Interviewer: A phenylalanine, set among tyrosines on the target's strands, is the landmark of this site. The target is a DUF2147 domain-containing protein from Pseudomonadota, and the design is a 64-residue minibinder.

Target sequence: MSRIMKRFILLTILSCLCFSQLVYAKEPSALSGYWLTRKDDTHLPSSVIQLHVDDDGSLYGQVIVGFYEVNAPLPDRVCSRCSARTVDGRYGVAHNQEIVGSYAVWGFKKRNTNTWVNGNLIRIKTGQRYRANMTLRSPDKLDVRAYYGVFYKTLRWERLTRTQVEDVCRGDISSVTVDVNVRSFCVSLKK

Starting binder: LEELFKHFKSLSLEEQEKELSKIVDLYDMPDGIDNGDDDDDDLKNKKEMKEFIKMSKENLKERQ

Predicted structure:
Amino acid sequence: MSRIMKRFILLTILSCLCFSQLVYAKEPSALSGYWLTRKDDTHLPSSVIQLHVDDDGSLYGQVIVGFYEVNAPLPDRVCSRCSARTVDGRYGVAHNQEIVGSYAVWGFKKRNTNTWVNGNLIRIKTGQRYRANMTLRSPDKLDVRAYYGVFYKTLRWERLTRTQVEDVCRGDISSVTVDVNVRSFCVSLKK
Amino acid sequence: LEELFKHFKSLSLEEQEKELSKIVDLYDMPDGIDNGDDDDDDLKNKKEMKEFIKMSKENLKERQ
């Protein structure tokens, strides 16, 4: 076995590994990224959710930031009204699970570039699970529509840029107080 | 609407209470698209959901 053959085999293996990682790692979707949710009555920030595409091609999301208002009671850290995660343990929110870090939306299937359908959403306030669709109305506006039969309600989430997420981590948004759990997430972003 | 309510009436009392709790929770969700994006389907949906909740509450009162 020649030294040239060993080098060719090594280069081929390395190329395959790099290509495979590029194919699977962070497959881009128009919906991937960071999304701000707001309270309906005050329009103050409520949370940041990060959307990803899983290896099976479904869309899911993790709660990465929970906001609280200065001079207001602290929000719950756990979902006391939630029931159980999915059978494989990857998604959903269990009883008394920490809200920050949970996978409160999952299982969306791509219909087209801007529309993902037949997913799941947990309403943390009540622990109720809804079937839902997501529609990207513009690059920065996402409609999240939860259903009961033919009836629905539509939430509107707003995209955050990477710079805006970094501003949250630095505490540069003056009207917002950052939960301690956000700080460990923010350390991972500095890599 | 009528088929959904017919299905609702076929449920046990316990199932009706659970389903009503869920649609009330949905109705109470914040509506994030009122910012100039109303259409006739959105208005019809909100009106019919309110009517369905009303009919379902009345049905439960009569059974109890």

How do they fit together?

Designer: All structures here are computer models, and effects on binding are predicted from them, not measured. The binder's second helix lays L26 among target residues Y130, A146, Y148, F151, Y152 and K153. Its first and third helices also meet F151, while its acidic side chains pair with target arginines. Swaps always refer to the binder, and each trial is compared with the parent sequence, the best design so far.

Interviewer: What does L1S+L4F+D31L+N45D do?

Designer: It ranks far worse. No reliable complex emerges, so the new contacts are unknown. In the parent, L4 in the first helix rests against target F151 and L1 grazes it, loop residue D31 lies against target K153, and N45 in the third helix hydrogen-bonds to the target's Y152 backbone. Any of these could matter.

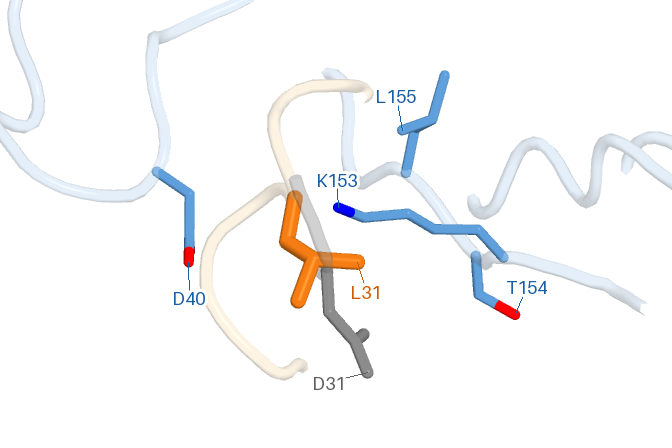
D31L near target D40, K153, T154 and L155, with the old side chain gray, the new one orange and target residues blue. The close-ups each come from a single predicted structure, whose polar contacts are dashed; the text goes by what most predictions agree on, which may be fewer bonds.

Interviewer: And P30K+D37E+E48R+M49Q?

Designer: Those swaps are predicted to impair binding. In the loop, K30 gains a backbone hydrogen bond to target D40 but gives up proline's contact with L155, and E37 loses the salt bridge to target R137. In the third helix, Q49 still meets target F151 and R48 stays peripheral. The lost loop contacts may outweigh the gain.

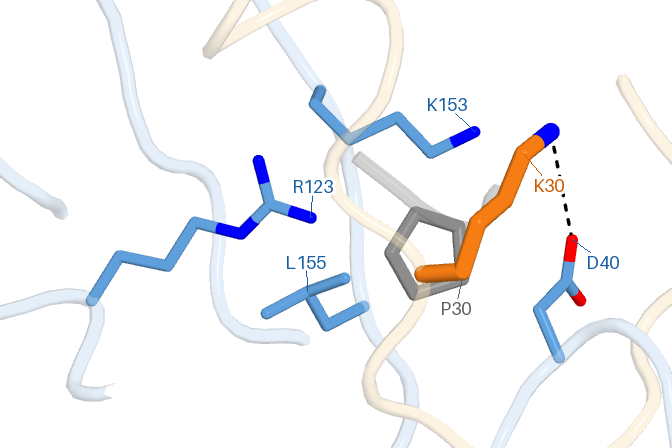
P30K beside target D40, R123, K153 and L155.

Interviewer: What about L26I+D31E?

Designer: The ranking is essentially unchanged. Isoleucine stays in the aromatic pocket but loses target F151, K153 and the backbone bond to Y130. E31 adds backbone bonds to target D40 and R156, which may compensate. The parent stays.

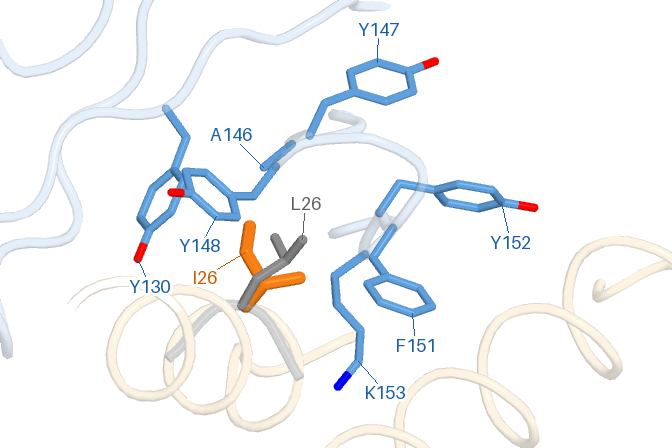
L26I among target Y130, A146, Y147, Y148, F151, Y152 and K153.

Interviewer: How does K22N+I23L+L26Q+E48Y fare?

Designer: Far worse than the parent. N22, in the second helix, trades lysine's bonds to target R129 and Y130 for one to Y148. L23 keeps isoleucine's partners, and Y48 hardly reaches the target. Q26 bonds to the target backbone at A146 and F151, but burying a polar amide among aromatic rings could be costly. No swap is isolated, though.

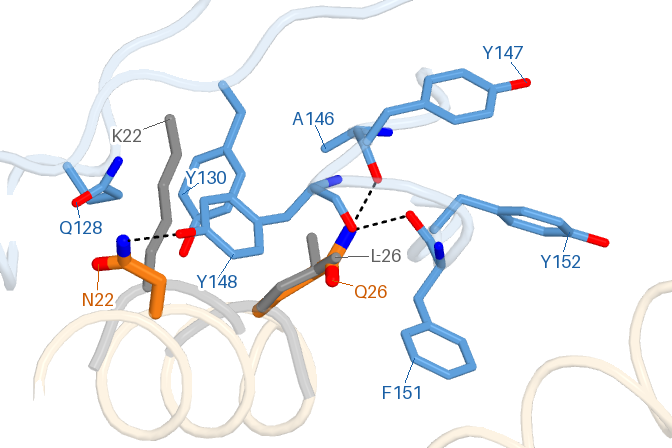
L26Q and K22N with target Q128, Y130, A146, Y147, Y148, F151 and Y152.

Interviewer: And L26F+E48D?

Designer: It ranks about level. Phenylalanine fills leucine's pocket and also reaches target Y147, while D48 remains marginal. However, the backbone bonds from binder positions 22 and 26 to target Y130 disappear, as do D25's links to target T126 and the charge of R123. The ring seems to fit at its neighbors' expense.

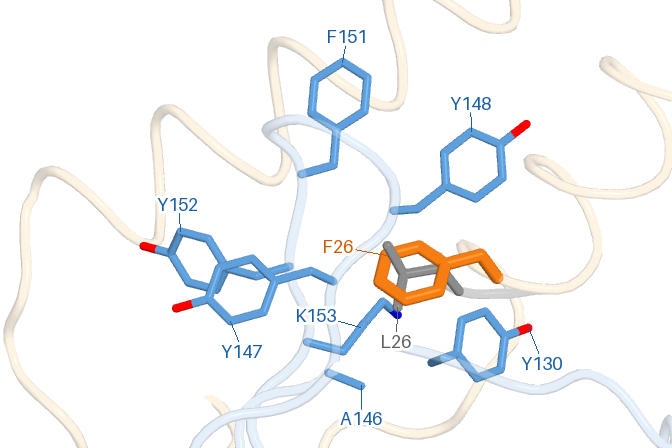
L26F among target Y130, A146, Y147, Y148, F151, Y152 and K153.

Interviewer: What comes of L4I+I23S?

Designer: A large predicted impairment of binding, with no trustworthy placement of the binder. Originally, L4 and I23 both cover target F151, and I23 also meets Y148. Small, polar serine would probably cover these rings poorly, although the reshaped side chain at 4 may contribute.

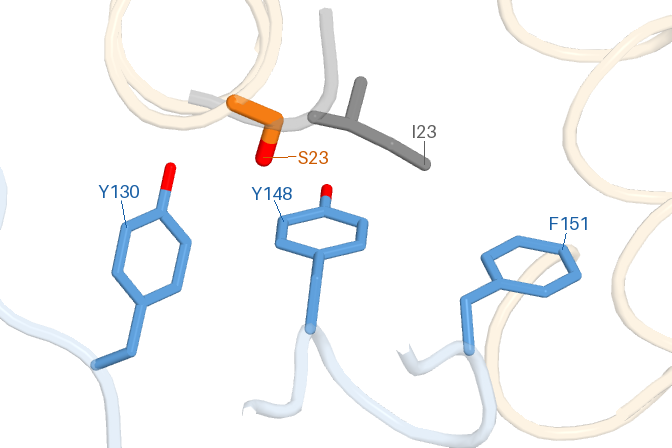
I23S, overlaid on the earlier design's pose, near target Y130, Y148 and F151.

Interviewer: What about L1H+K22S+D31E+D41N?

Designer: There is no clear change in rank. H1 drops a faint contact with target F151, and N41 only skims Y152, as aspartate does. S22 loses the bond to target R129 but keeps the backbone bond to Y130. E31 again bonds to target D40 and R156, perhaps balancing the loss.

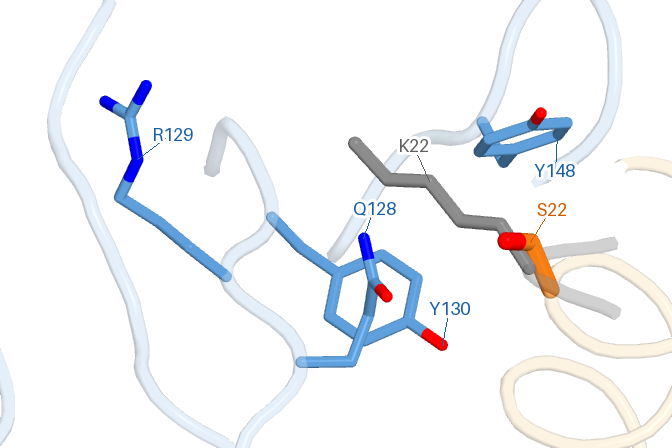
K22S beside target Q128, R129, Y130 and Y148.

Interviewer: And D25M+L26W, in the second helix?

Designer: That pair ranks worse. D25 forms a salt bridge with target R123 and hydrogen bonds with T126 and Y130, whereas methionine merely leans on Q128. Tryptophan occupies the pocket, but binder positions 22 and 26 lose their backbone bonds to Y130. Phenylalanine loses those too without a penalty, so the greater bulk or the nonpolar residue at 25 may be responsible.

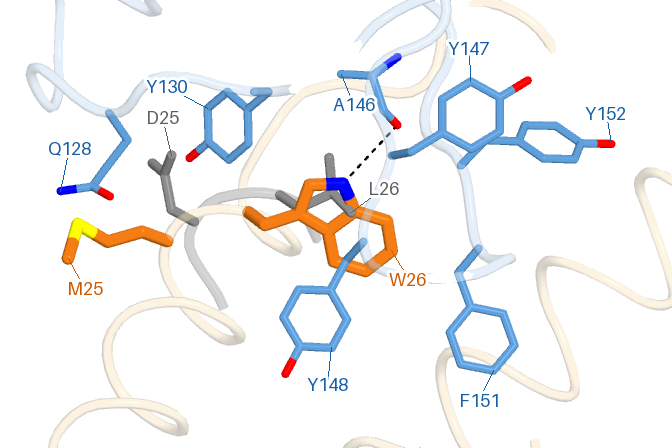
L26W and D25M with target Q128, Y130, A146, Y147, Y148, F151 and Y152.

Interviewer: How about L1M+I23L?

Designer: It is predicted to improve binding and becomes the parent sequence. Methionine settles against target F151, which L1 only brushes. L23 keeps target Y148 but lets go of F151. The longer, flexible methionine may cover that ring better, and leucine generally suits a helix better than isoleucine, but their contributions cannot be separated.

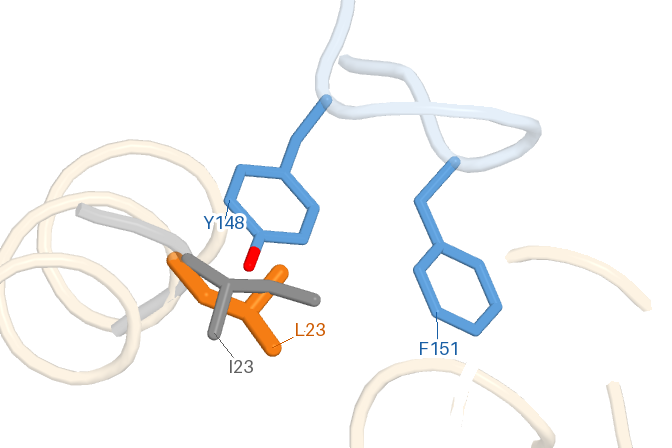
I23L next to target Y148 and F151.

Interviewer: From that parent, what does E19D+K22R do?

Designer: It ranks worse. D19, in the second helix, retains glutamate's hydrogen bond to target Y148. Arginine keeps Y148 and the backbone bond to Y130, but loses lysine's bond to target R129 and its side-chain contacts with Q128 and Y130. Preserving both charges does not preserve the fit here.

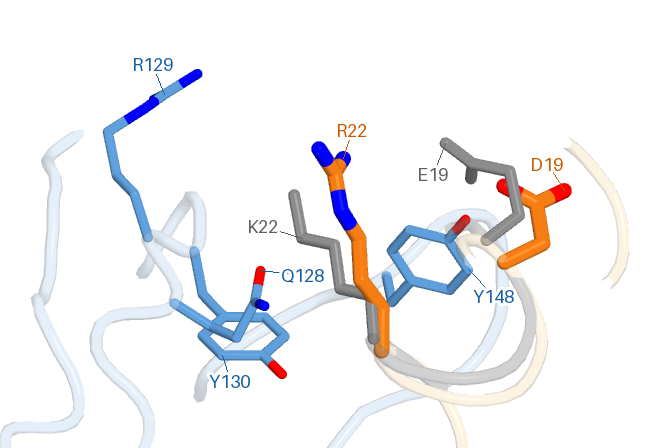
K22R and E19D near target Q128, R129, Y130 and Y148.

Interviewer: And E19V+D25S+I33L+M49Q?

Designer: Predicted binding is greatly impaired. The binder shifts position, and V19, S25 and loop residue L33 have no lasting partners. Target Y148 loses its bond from position 19, the polar network around 25 goes, and Q49 leaves target F151. With everything moving, the contacts cannot identify the cause.

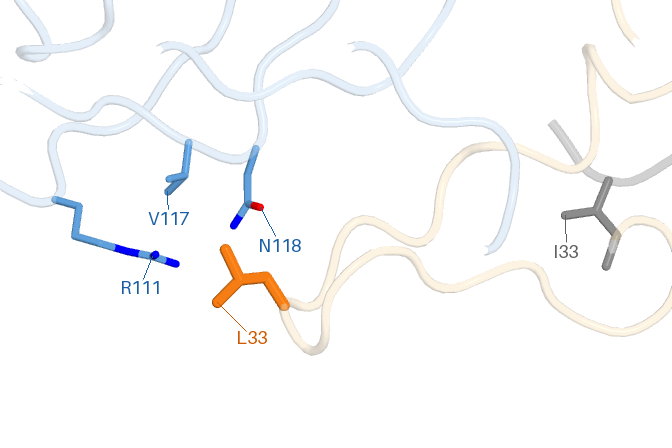
I33L, with the old binder overlaid on the new pose, near target R111, V117 and N118.

Interviewer: What about I33Q+E48D?

Designer: The ranking holds steady, so the parent stays. Before and after, position 33 only brushes target R156 and position 48 only brushes F151. Glutamine adds a faint touch on target H43. Both seem to be fringe positions that accept these polar side chains.

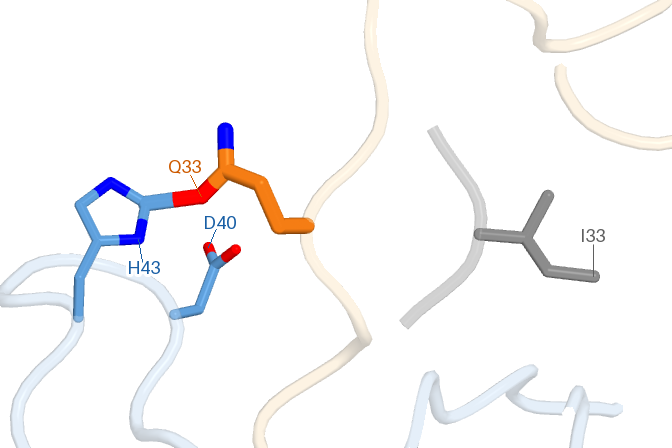
I33Q, with the old binder overlaid on the new pose, near target D40 and H43.

Interviewer: And K22R+D42E?

Designer: It ranks about the same. This time arginine keeps the bond to target R129's backbone and adds one to Q128, though it loses Y130. E42, in the third helix, preserves the salt bridge to target R145 while its hydrogen bond moves from Y152 to T154. Arginine's effect at 22 may depend on the accompanying swap.

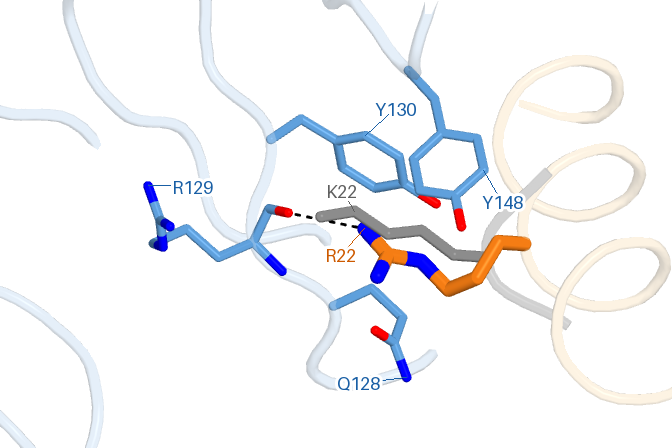
K22R beside target Q128, R129, Y130 and Y148.

Interviewer: What happens with L23Y+D31E+D42K+F52V?

Designer: The design ranks far worse, and no dependable complex forms. D42K puts a positive charge where an acid pairs with target R145. F52V shrinks a third-helix contact with target F151, and tyrosine could crowd the space beside Y148. D31E, present in level trials, is a less likely cause.

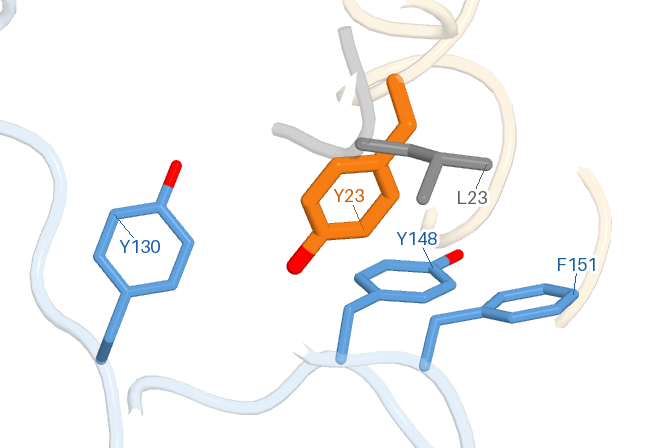
L23Y, overlaid on the earlier design's pose, near target Y130, Y148 and F151.

Interviewer: And L23E+Y27Q+I33E+N45Y?

Designer: These are predicted to impair binding severely, leaving the binder's placement uncertain. L23E introduces charge at a hydrophobic contact with target Y148, and N45Y removes the amide that bonds to Y152's backbone. Both are plausible costs. Y27 holds target K153 through its backbone and I33 is peripheral, so their contacts explain little.

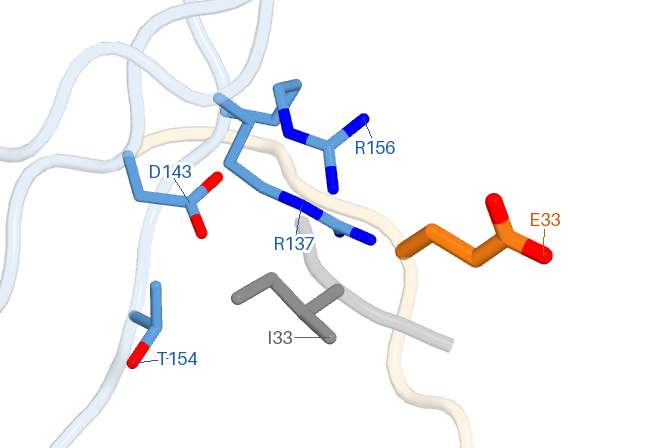
I33E, overlaid on the earlier design's pose, near target R137, D143, T154 and R156.

Interviewer: How does D41I+M49W do, in the third helix?

Designer: It ranks far worse. I41 loses only a glancing contact with target Y152. Tryptophan spreads beyond methionine's partner, target F151, onto Y152 and K153. Meanwhile binder L26 loses F151 and Y152, and binder M29 loses target A146. The large ring appears to displace the central contacts.

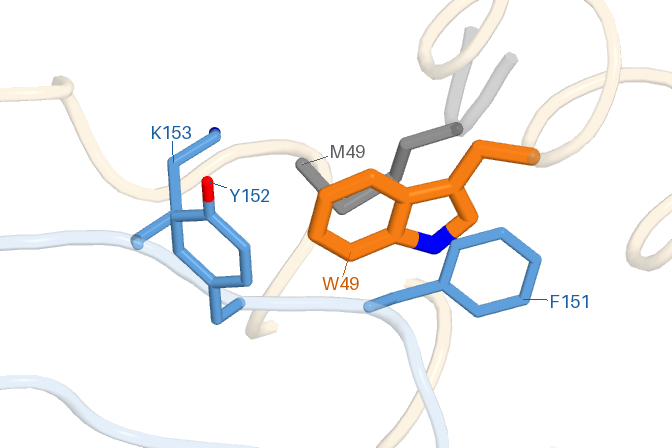
M49W against target F151, Y152 and K153.

Interviewer: What about E19V+D25S+D28E+D31S?

Designer: It ranks better and becomes the parent sequence. V19 gives up the bond to target Y148. S25 hydrogen-bonds to target R123, T126 and Y130, while E28, reaching farther than aspartate, takes over the salt bridge to R123. In the loop, S31 trades contact with target K153 for bonds to D40 and the R156 backbone. E19V and D25S also occur in the trial where the binder shifts, so the combination seems to matter.

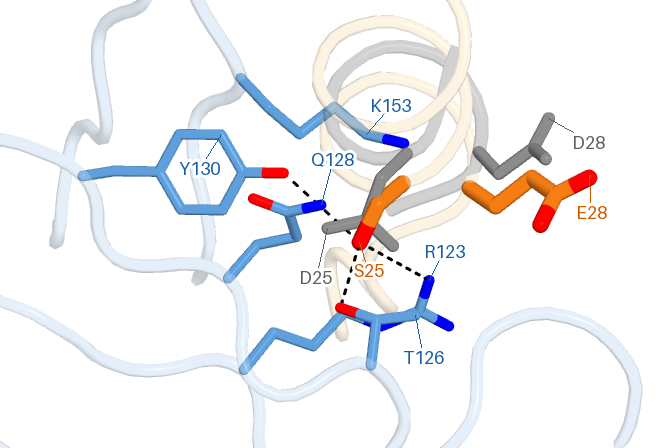
D25S and D28E with target R123, T126, Q128, Y130 and K153.

Interviewer: Which design is best overall?

Designer: That one, carrying L1M+E19V+I23L+D25S+D28E+D31S. It ranks far better than the start, with a confidently predicted interface.

Final binder: MEELFKHFKSLSLEEQEKVLSKLVSLYEMPSGIDNGDDDDDDLKNKKEMKEFIKMSKENLKERQ

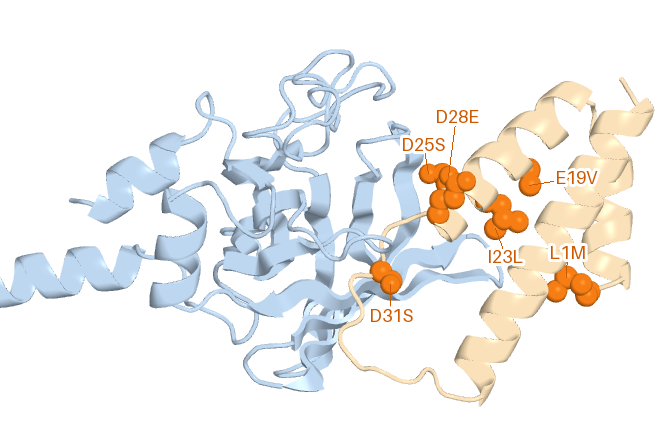
The whole final complex, with the target pale blue, the binder pale orange and side chains that differ from the start as orange spheres.

Interviewer: So what does this target want from a binder?

Designer: The predictions favor a hydrophobic center with a polar rim, though the swaps come in groups and individual roles are inferred. Binder L26 fills the aromatic pocket, where isoleucine and phenylalanine also appear tolerated. Binder M1, L4, L23, M49 and F52 surround target F151, and M29 covers target L121, R123, Y130 and L155.

At the rim, they favor lysine at 22 along target Q128 to Y130, a hydrogen-bonding residue at 25, and an acid within reach of target R123, as with S25 plus E28. Binder S31 links to target D40 and R156, an acid at 42 pairs with target R145, and N45 holds the Y152 backbone.

Designs rank worse when they include polar residues or tyrosine at 23, glutamine or tryptophan at 26 or 49, a positive charge at 42, or a replacement for N45. The predictions favor avoiding these, especially bulk that pushes L26 away from its partners.